The surface we are looking at belongs to a protein annotated as an addiction module antitoxin. It is mostly helical and rich in acidic side chains, with a short loop and an exposed tyrosine among them. The binder that covers it is an antibody Fv.

The target sequence: MTSIYWTPEATQDRDDIYNWIDADNPSAAADLDELIEQKAAALAPHPALGRPGRVAGTRELVVHRNYVLVYDVAGDAVRILRVLHARRQWPAITATRDPPERSDD

The starting antibody: VH: QVQLKESGPGLVAPSQSLSITCTVSGLSITTYWFNWVRQPPGKGLEWLGMILPGGSTNYNSTLKSRLSISKDNSKSQIFLKMNSLQTIDDARYYCVRNGTSATPFAYWGQGTLVTVSA VL: QAVVTQESALTTSPGETVTLTCRSSTGAITEDQRVNWVQEKPDHLFTGLIGAKNNRVPGVPARFSGSLIGDKAALTITGAQTEDEAIYFCALKEKGQSVFGGGTKLTVL

Co-folded model of the target and the binder:
Amino acid sequence: MTSIYWTPEATQDRDDIYNWIDADNPSAAADLDELIEQKAAALAPHPALGRPGRVAGTRELVVHRNYVLVYDVAGDAVRILRVLHARRQWPAITATRDPPERSDD
Amino acid sequence: QVQLKESGPGLVAPSQSLSITCTVSGLSITTYWFNWVRQPPGKGLEWLGMILPGGSTNYNSTLKSRLSISKDNSKSQIFLKMNSLQTIDDARYYCVRNGTSATPFAYWGQGTLVTVSA
Amino acid sequence: QAVVTQESALTTSPGETVTLTCRSSTGAITEDQRVNWVQEKPDHLFTGLIGAKNNRVPGVPARFSGSLIGDKAALTITGAQTEDEAIYFCALKEKGQSVFGGGTKLTVL
Repeated sequence: MTSIYWTPEATQDRDDIYNWIDADNPSAAADLDELIEQKAAALAPHPALGRPGRVAGTRELVVHRNYVLVYDVAGDAVRILRVLHARRQWPAITATRDPPERSDD
Repeated sequence: QVQLKESGPGLVAPSQSLSITCTVSGLSITTYWFNWVRQPPGKGLEWLGMILPGGSTNYNSTLKSRLSISKDNSKSQIFLKMNSLQTIDDARYYCVRNGTSATPFAYWGQGTLVTVSA
Repeated sequence: QAVVTQESALTTSPGETVTLTCRSSTGAITEDQRVNWVQEKPDHLFTGLIGAKNNRVPGVPARFSGSLIGDKAALTITGAQTEDEAIYFCALKEKGQSVFGGGTKLTVL
């Protein structure tokens, strides 16, 4: 019964990460996107798998040494809120030379 | 099983716009990628563009001034619009869904034939 | 934009191994690129076969495999069958652009 819900913001984060990597390495873009999907899916049976997040009420799961999933648990759903580069200050607005992340402003 | 069905006008007058709708049944489209591909009569395939799950688009650079791809998740529909059609745009137009991130061209609709009459 | 070149036609026999190739005008095809193979059968029936790193679309027979050979991508059919008679397209992804080759007509006699 536990479902995974991707917010519009998290879905856009996935688009931006994919497009950034795909420009120079389509194979790596595909590999990372599949890993993001697999890690998110693992949260359905194990919603506590991530660590307490930097924002109260959220959790963070490391997907890759450079990427984290930000999520929360609402009833029977795990909600993927963002997919961030690990060095990005969030919720602050910052663009980097790594795959772009959506601005919150 | 997932099915993709393209629906278009069939016949288009020169210089007019083409609108094609891809209707997807059997799954939610929110997390899938879609490509548009066309095949002129007796010729090979030409990639037109794609739309990612979040709505970001990429277009064939030679055609992008004439193309627009969009979707409506609630209707399970993906849209192709192409402006300023000429007879060179005669083709069967296909909606294509990914399987995984490694297989962007996994599942094809039947295509819809578009003829630009002179 | 890259030009992607394939053999125009190949002939094989049932049980034989046949290899179709795909070449890019911009240089050698490498592991970093995402090559895809698509099959067209009569009345415009298209199906995906093989994606990046030999990822087989579910339901595609194991006799189909993708690889890199020298500077080209290759689709190998090990033990070709009469139903494999079709047109085969490769697609190469480069700088955000997907480019299809011209297609190889495979005849199985």

Antibody residues carry the prefix H: for the heavy chain or L: for the light chain, numbered sequentially along each. Residues without a prefix belong to the target. Every structure and every change in binding here comes from a computational model, and none has been measured.

At the start, CDR-H2 gathers around D15, H:W33 rests against Y18, and CDR-H3 reaches A30 and D33. The light chain covers the stretch from N25 to S27, with salt bridges from L:K93 to D22 and from L:K53 to D31. We compare each mutant with the parent, meaning the best design so far.

## Mutant 1: CDR-H2

We begin with H:G54N/H:N58Q, which is predicted to bind far more weakly. In the parent, the backbone of H:G54 hydrogen-bonds to D15, and H:N58 hydrogen-bonds to N19. The mutant cannot be placed reliably on the target, so we have no new contacts to inspect. Glycine allows turns that other residues find awkward, and the loop may need that freedom, but either mutation could be responsible.

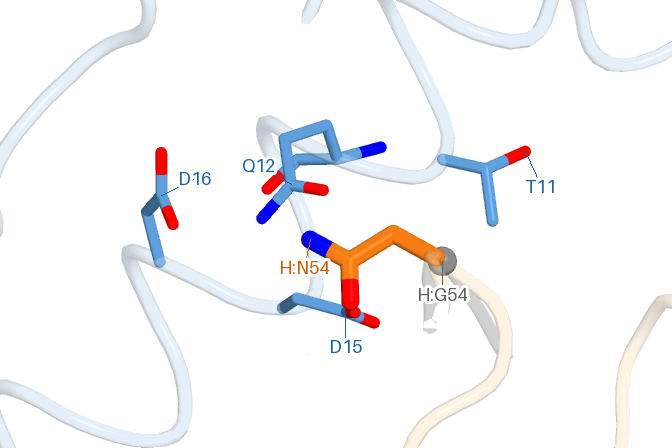
H:G54N laid onto the parent's pose near Q12 and D15, with the old side chain in gray, the new one in orange and target residues in blue. These views use one predicted model apiece and draw its polar contacts as dashes; some don't hold up in repeat predictions, and the text doesn't count them.

## Mutant 2: CDR-L1 and CDR-L2

With L:D32Q/L:K53H, predicted affinity is essentially unchanged. L:Q32 gives up the aspartate's hydrogen bond to N25, but still lies against that residue and keeps the backbone-to-backbone bond with S27. L:H53 replaces the salt bridge to D31 with hydrogen bonds to S27 and D31. This edge seems to accept alternative polar arrangements. We keep the parent.

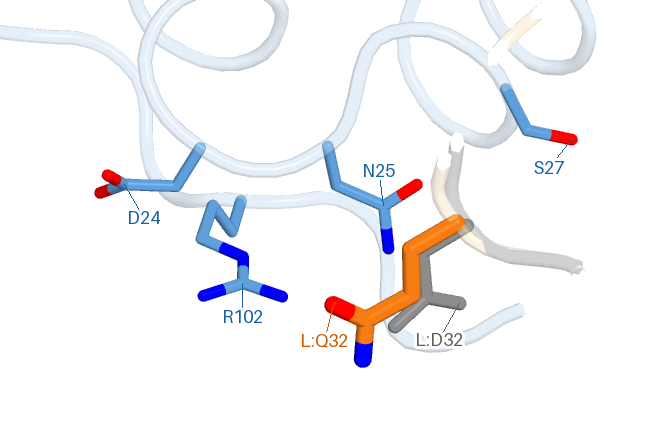
L:D32Q beside target residues D24, N25 and S27.

## Mutant 3: CDR-H2 and CDR-H3

H:L52I/H:S101A comes out far behind in the prediction. The parent's H:L52 sits against D15 and Y18, while H:S101 touches A30 and D33 and hydrogen-bonds to the latter. No trustworthy complex emerges for the mutant. Both changes look mild, yet isoleucine branches closer to the backbone than leucine, and alanine has no hydroxyl to offer D33. Either might spoil the fit.

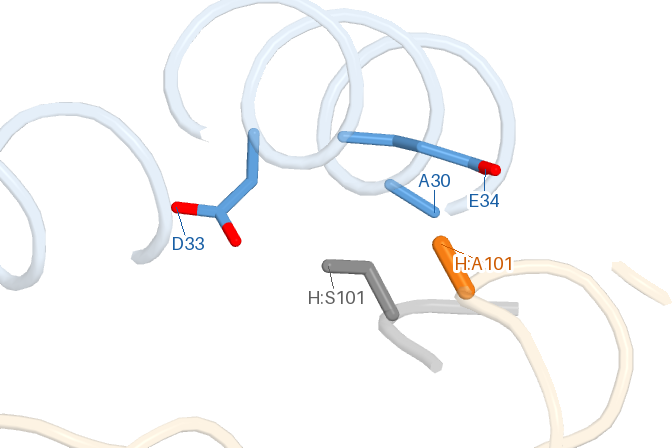
H:S101A with target residues A30, D33 and E34.

## Mutant 4: around D15

Next is H:G54F/H:S56D, expected to be a much weaker binder. The parent's H:S56 hydrogen-bonds to Q12 and D15, and its backbone joins that of H:G54 in holding D15. The mutant's placement is uncertain. Plausibly, a large ring disturbs the glycine turn, or the new carboxylate is repelled by D15 and D16.

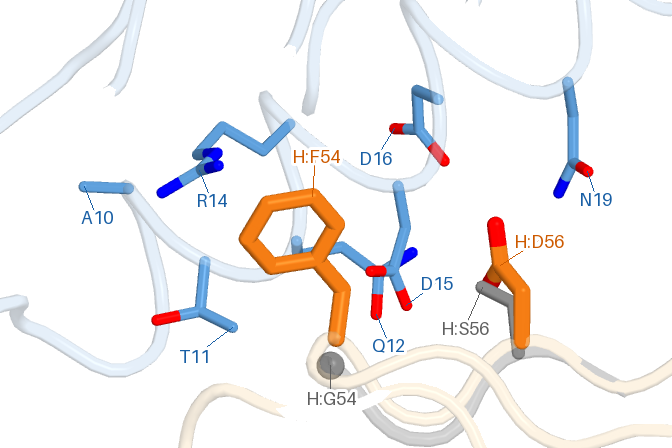
H:G54F/H:S56D laid onto the parent's pose near target residues Q12, D15 and D16.

## Mutant 5: CDR-L3

L:K95S/L:G96Y comes out level with the parent in the prediction. Originally these positions only graze A23 and D22, respectively. L:S95 remains marginal, while L:Y96 settles against N19 and A23 and hydrogen-bonds to the backbone of N19. So there is room for a large residue here, but the extra contact brings the pair no clear gain, and the parent stays.

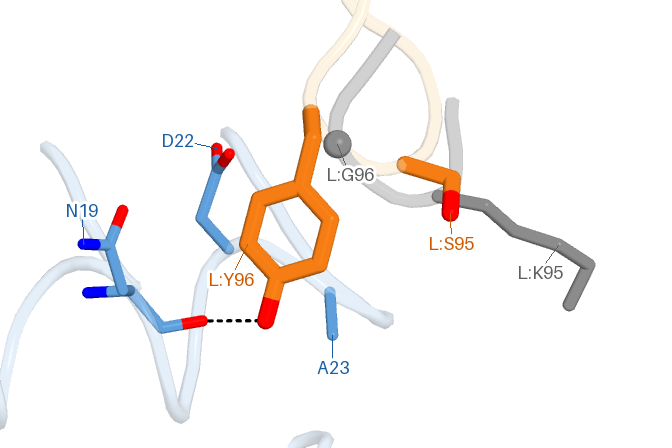
L:K95S/L:G96Y facing target residues N19, D22 and A23.

## Mutant 6: CDR-H2 and CDR-L1

For H:G54D/L:E31M, predicted affinity decreases sharply. The parent uses the backbone at both positions, H:G54 to bond with D15 and L:E31 with S27, and the model finds no dependable arrangement for the mutant. An aspartate beside D15 may be repelled. But amide, aromatic and acidic replacements of H:G54 have now all accompanied large predicted losses, which suggests that losing glycine is the shared problem. Each had a partner mutation, so this remains an inference.

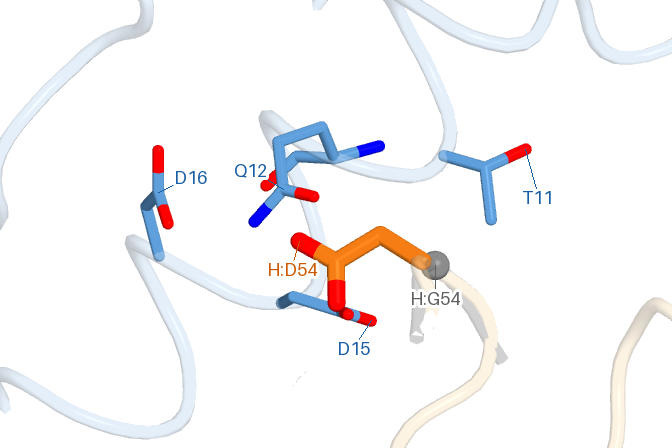
H:G54D laid onto the parent's pose near target residues Q12, D15 and D16.

## Mutant 7: CDR-H2 and CDR-L3

H:L52R/L:G96V is predicted to bind much more weakly. H:L52 normally lies against D15 and Y18, and L:G96 just brushes D22; where the mutant sits is unresolved. Arginine might seem suited to an acidic target, but this spot may need leucine's shape more than a charge. Since L:96 has already accepted tyrosine, suspicion leans toward H:L52R, although valine could impose its own strain.

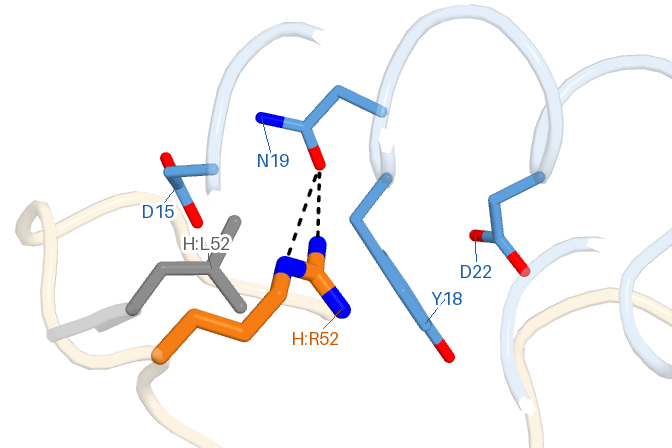
H:L52R among target residues D15, Y18, N19 and D22.

## Mutant 8: CDR-H1

With H:W33F alone, predicted affinity increases. Tryptophan rests against Y18; phenylalanine keeps that contact and also reaches D33. Elsewhere, H:T100 gains a hydrogen bond to E34. We can credit this mutation directly, and a reasonable reading is that the smaller ring lets the heavy chain settle more comfortably against the helices. This becomes the parent.

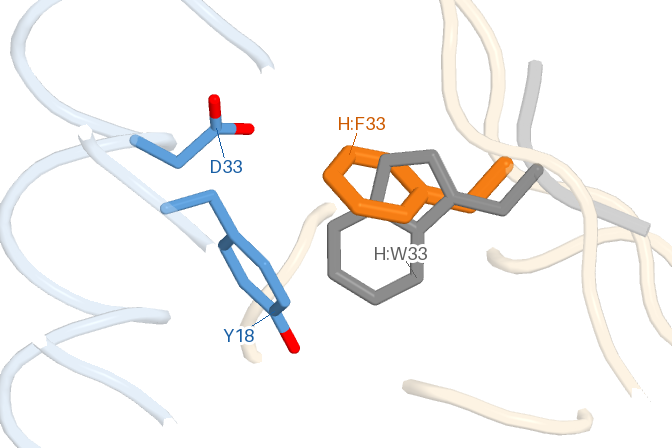
H:W33F with target residues Y18 and D33.

## Mutant 9: CDR-L1 and CDR-L3

L:R34L/L:G96S comes out ahead in the prediction. Leucine loses the arginine's hydrogen bond to Y18, stays against P26 and adds a backbone hydrogen bond to S27. L:S96 turns a glancing contact with D22 into a hydrogen bond. L:D32 also gains a backbone bond to S27, and the bond to E34 passes from H:T100 to the backbone of H:S101.

A nonpolar side chain suits a proline ring, and a hydroxyl suits a carboxylate, so either mutation could be helping. We carry both forward, together with H:W33F.

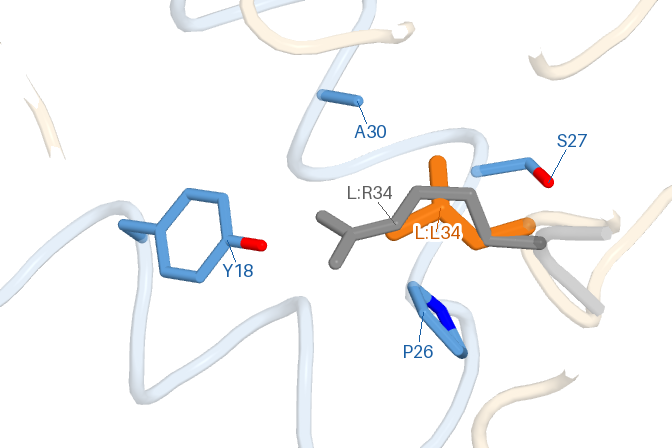
L:R34L with target residues Y18, P26, S27 and A30.

## Mutant 10: CDR-H2

H:S56K leaves predicted affinity about where it was. Lysine remains against D15 and keeps the backbone bond to it. It loses the serine's side-chain bonds to Q12 and D15, and forms a salt bridge with D16. The trade appears even, so serine is not the only workable residue here. The parent is retained.

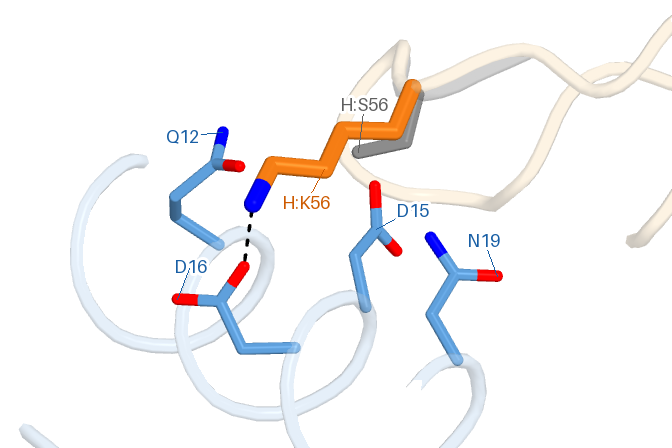
H:S56K near target residues Q12, D15, D16 and N19.

## Mutant 11: CDR-H1 and CDR-H2

H:F33M/H:N58Q is predicted to bind more tightly. Methionine stays against Y18 but lets go of D33, so an aromatic ring is apparently unnecessary. Glutamine, a carbon longer than asparagine, keeps the hydrogen bond to N19 and extends to D22. Some hydrogen bonds disappear: H:S56 to Q12, the H:S101 backbone to E34, and L:K93 to Y18.

The glutamine's reach or the methionine's flexibility may outweigh those losses. Notice that H:N58Q was also in the first mutant. Its presence here points further toward H:G54N as the trouble there, though the background has changed. This is our new parent.

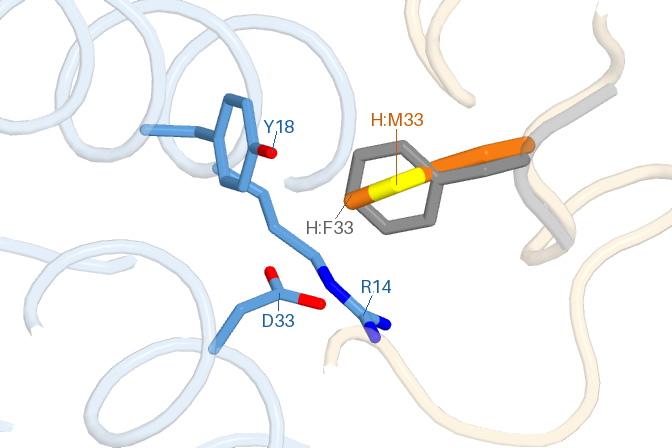
H:F33M with target residues R14, Y18 and D33.

## Mutant 12: CDR-H1 and CDR-L1

H:T31D/L:L34H is expected to be a weaker binder. H:T31 lies against W6, whereas aspartate makes no lasting contact with the target. Histidine still touches P26, but the backbone bonds from L:34 and L:D32 to S27 are gone. H:S56 regains its bond to Q12, evidently without compensating. Both mutations put more polar groups beside target rings, which may be the cost.

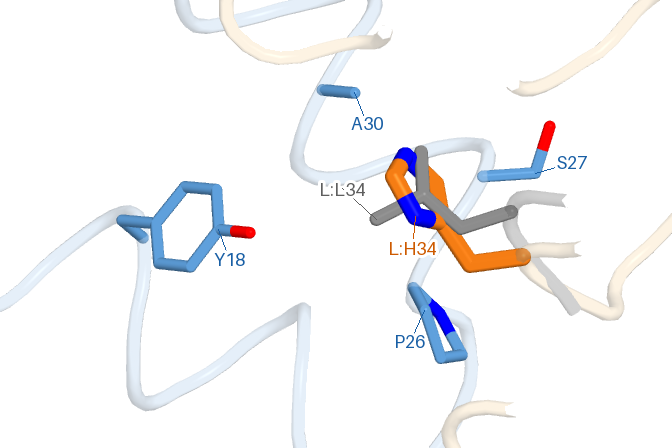
L:L34H with target residues Y18, P26, S27 and A30.

## Mutant 13: CDR-H3 and CDR-L3

Predicted affinity decreases greatly for H:T100R/L:K93G. In the parent, H:T100 rests against E34, while L:K93 lies along D22 and P26 and forms a salt bridge with D22. The mutant has no convincing docked position. Glycine removes both the lysine's charge and its hydrocarbon stem, a likely cost, although the bulky arginine could also interfere.

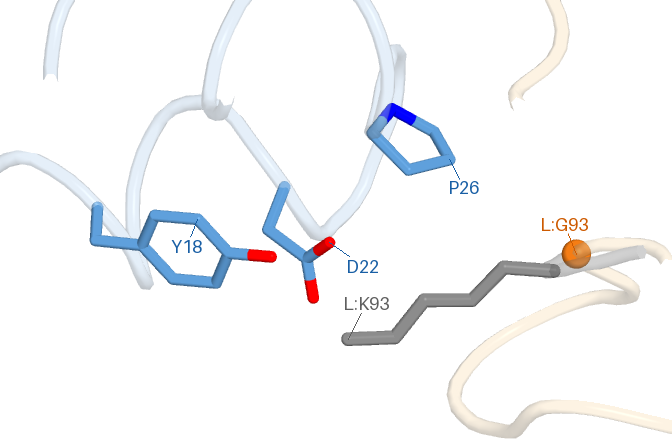
L:K93G laid onto the parent's pose near target residues Y18, D22 and P26.

## Mutant 14: CDR-H2 and CDR-L3

H:S56I/L:K93A falls well behind in the prediction. The parent's serine bonds to D15 and its lysine pairs with D22; the model cannot settle on a complex once they are replaced. Neither new side chain can bond to a carboxylate. H:56 did tolerate lysine, but that offered a salt bridge in exchange, which isoleucine cannot do.

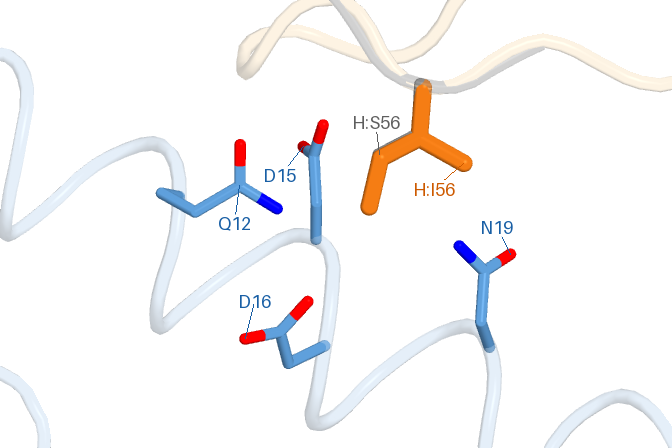
H:S56I laid onto the parent's pose near target residues Q12, D15, D16 and N19.

## Mutant 15: CDR-H2 and CDR-L3

H:G55N/L:K93L is predicted to bind far more weakly. This time we can inspect the contacts. H:N55 preserves the glycine's backbone bond to D15. L:L93 still touches P26 but loses D22 altogether, salt bridge included. H:Q58 also loses its bonds to N19 and D22, and L:E31 its backbone bond to S27.

The damage centers on D22, suggesting that a nonpolar stem cannot stand in for lysine's charge. That fits the glycine and alanine mutants too, though none changes L:K93 alone.

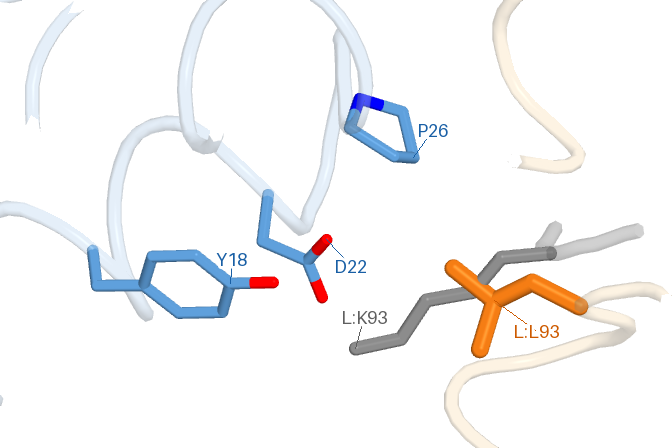
L:K93L with target residues Y18, D22 and P26.

## Mutant 16: CDR-H3 and CDR-L2

With H:S101E/L:A52G, predicted affinity decreases. Glutamate gives up the serine's contact with A30 and hydrogen bond to D33, and bonds to E34 through its backbone instead. L:G52 loses the alanine's faint contact with S27.

The interface shifts: H:T31 meets E37, H:M33 meets D33 and L:L34 leans on S27, while H:T100 leaves E34 and the backbone bonds from L:D32 and L:L34 to S27 vanish. Like the earlier alanine, glutamate lacks a hydroxyl for D33, and it also brings negative charge to an acidic patch. That may explain the result, but L:A52G could contribute.

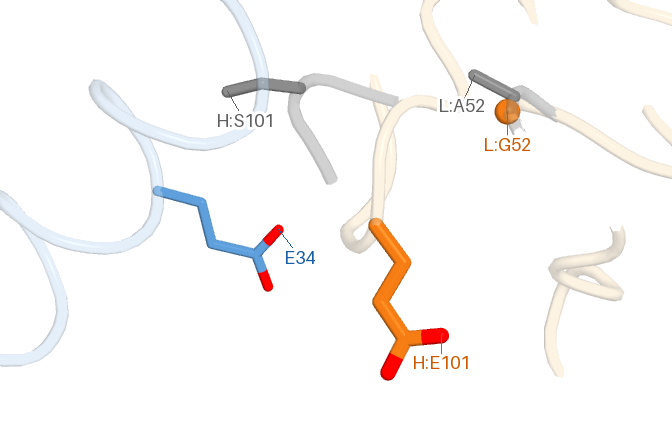
H:S101E/L:A52G with target residue E34, the parent laid onto the mutant's pose.

## What this surface asks for

The best design is mutant 11, which differs from the start by H:W33M/H:N58Q/L:R34L/L:G96S. It is predicted to bind much more tightly than the starting antibody, and its interface is modelled with confidence.

Its sequence: VH: QVQLKESGPGLVAPSQSLSITCTVSGLSITTYMFNWVRQPPGKGLEWLGMILPGGSTQYNSTLKSRLSISKDNSKSQIFLKMNSLQTIDDARYYCVRNGTSATPFAYWGQGTLVTVSA VL: QAVVTQESALTTSPGETVTLTCRSSTGAITEDQLVNWVQEKPDHLFTGLIGAKNNRVPGVPARFSGSLIGDKAALTITGAQTEDEAIYFCALKEKSQSVFGGGTKLTVL

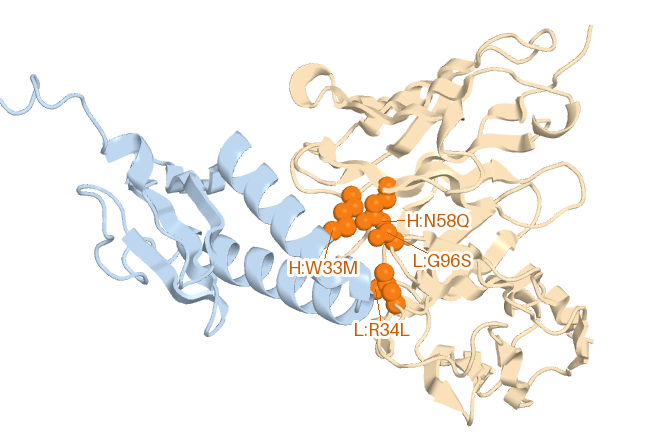
The final complex, with the target in pale blue, the binder in pale orange and side chains that differ from the start as orange spheres.

Remembering that most mutations came in pairs, what do the predictions favor? At D15, they favor a CDR-H2 loop that presents its backbone, with H:G54 and H:G55 retained, leucine at H:52, and a donor such as serine or lysine at H:56. At D22, they favor the positive charge of L:K93, with H:Q58 spanning N19 and D22. Serine at L:96 comes along, though its bond to D22 is not among the final design's main contacts.

For the target's rings, the preference is for nonpolar partners of moderate size: methionine or phenylalanine at H:33 against Y18, and leucine at L:34 against P26. CDR-L1 holds S27 through its backbone, H:T31 rests against W6, and the small hydroxyl of H:S101 suits D33. There is more freedom at L:32, L:53, L:95 and L:96.

The predictions argue against replacing H:G54 or H:L52, removing the charge at L:93, and placing new carboxylates beside D15, D33 or W6. They also caution against assuming that an added contact or positive charge will help by itself. On this acidic surface, they favor well-placed hydrogen-bond donors around a snug nonpolar fit to Y18 and P26.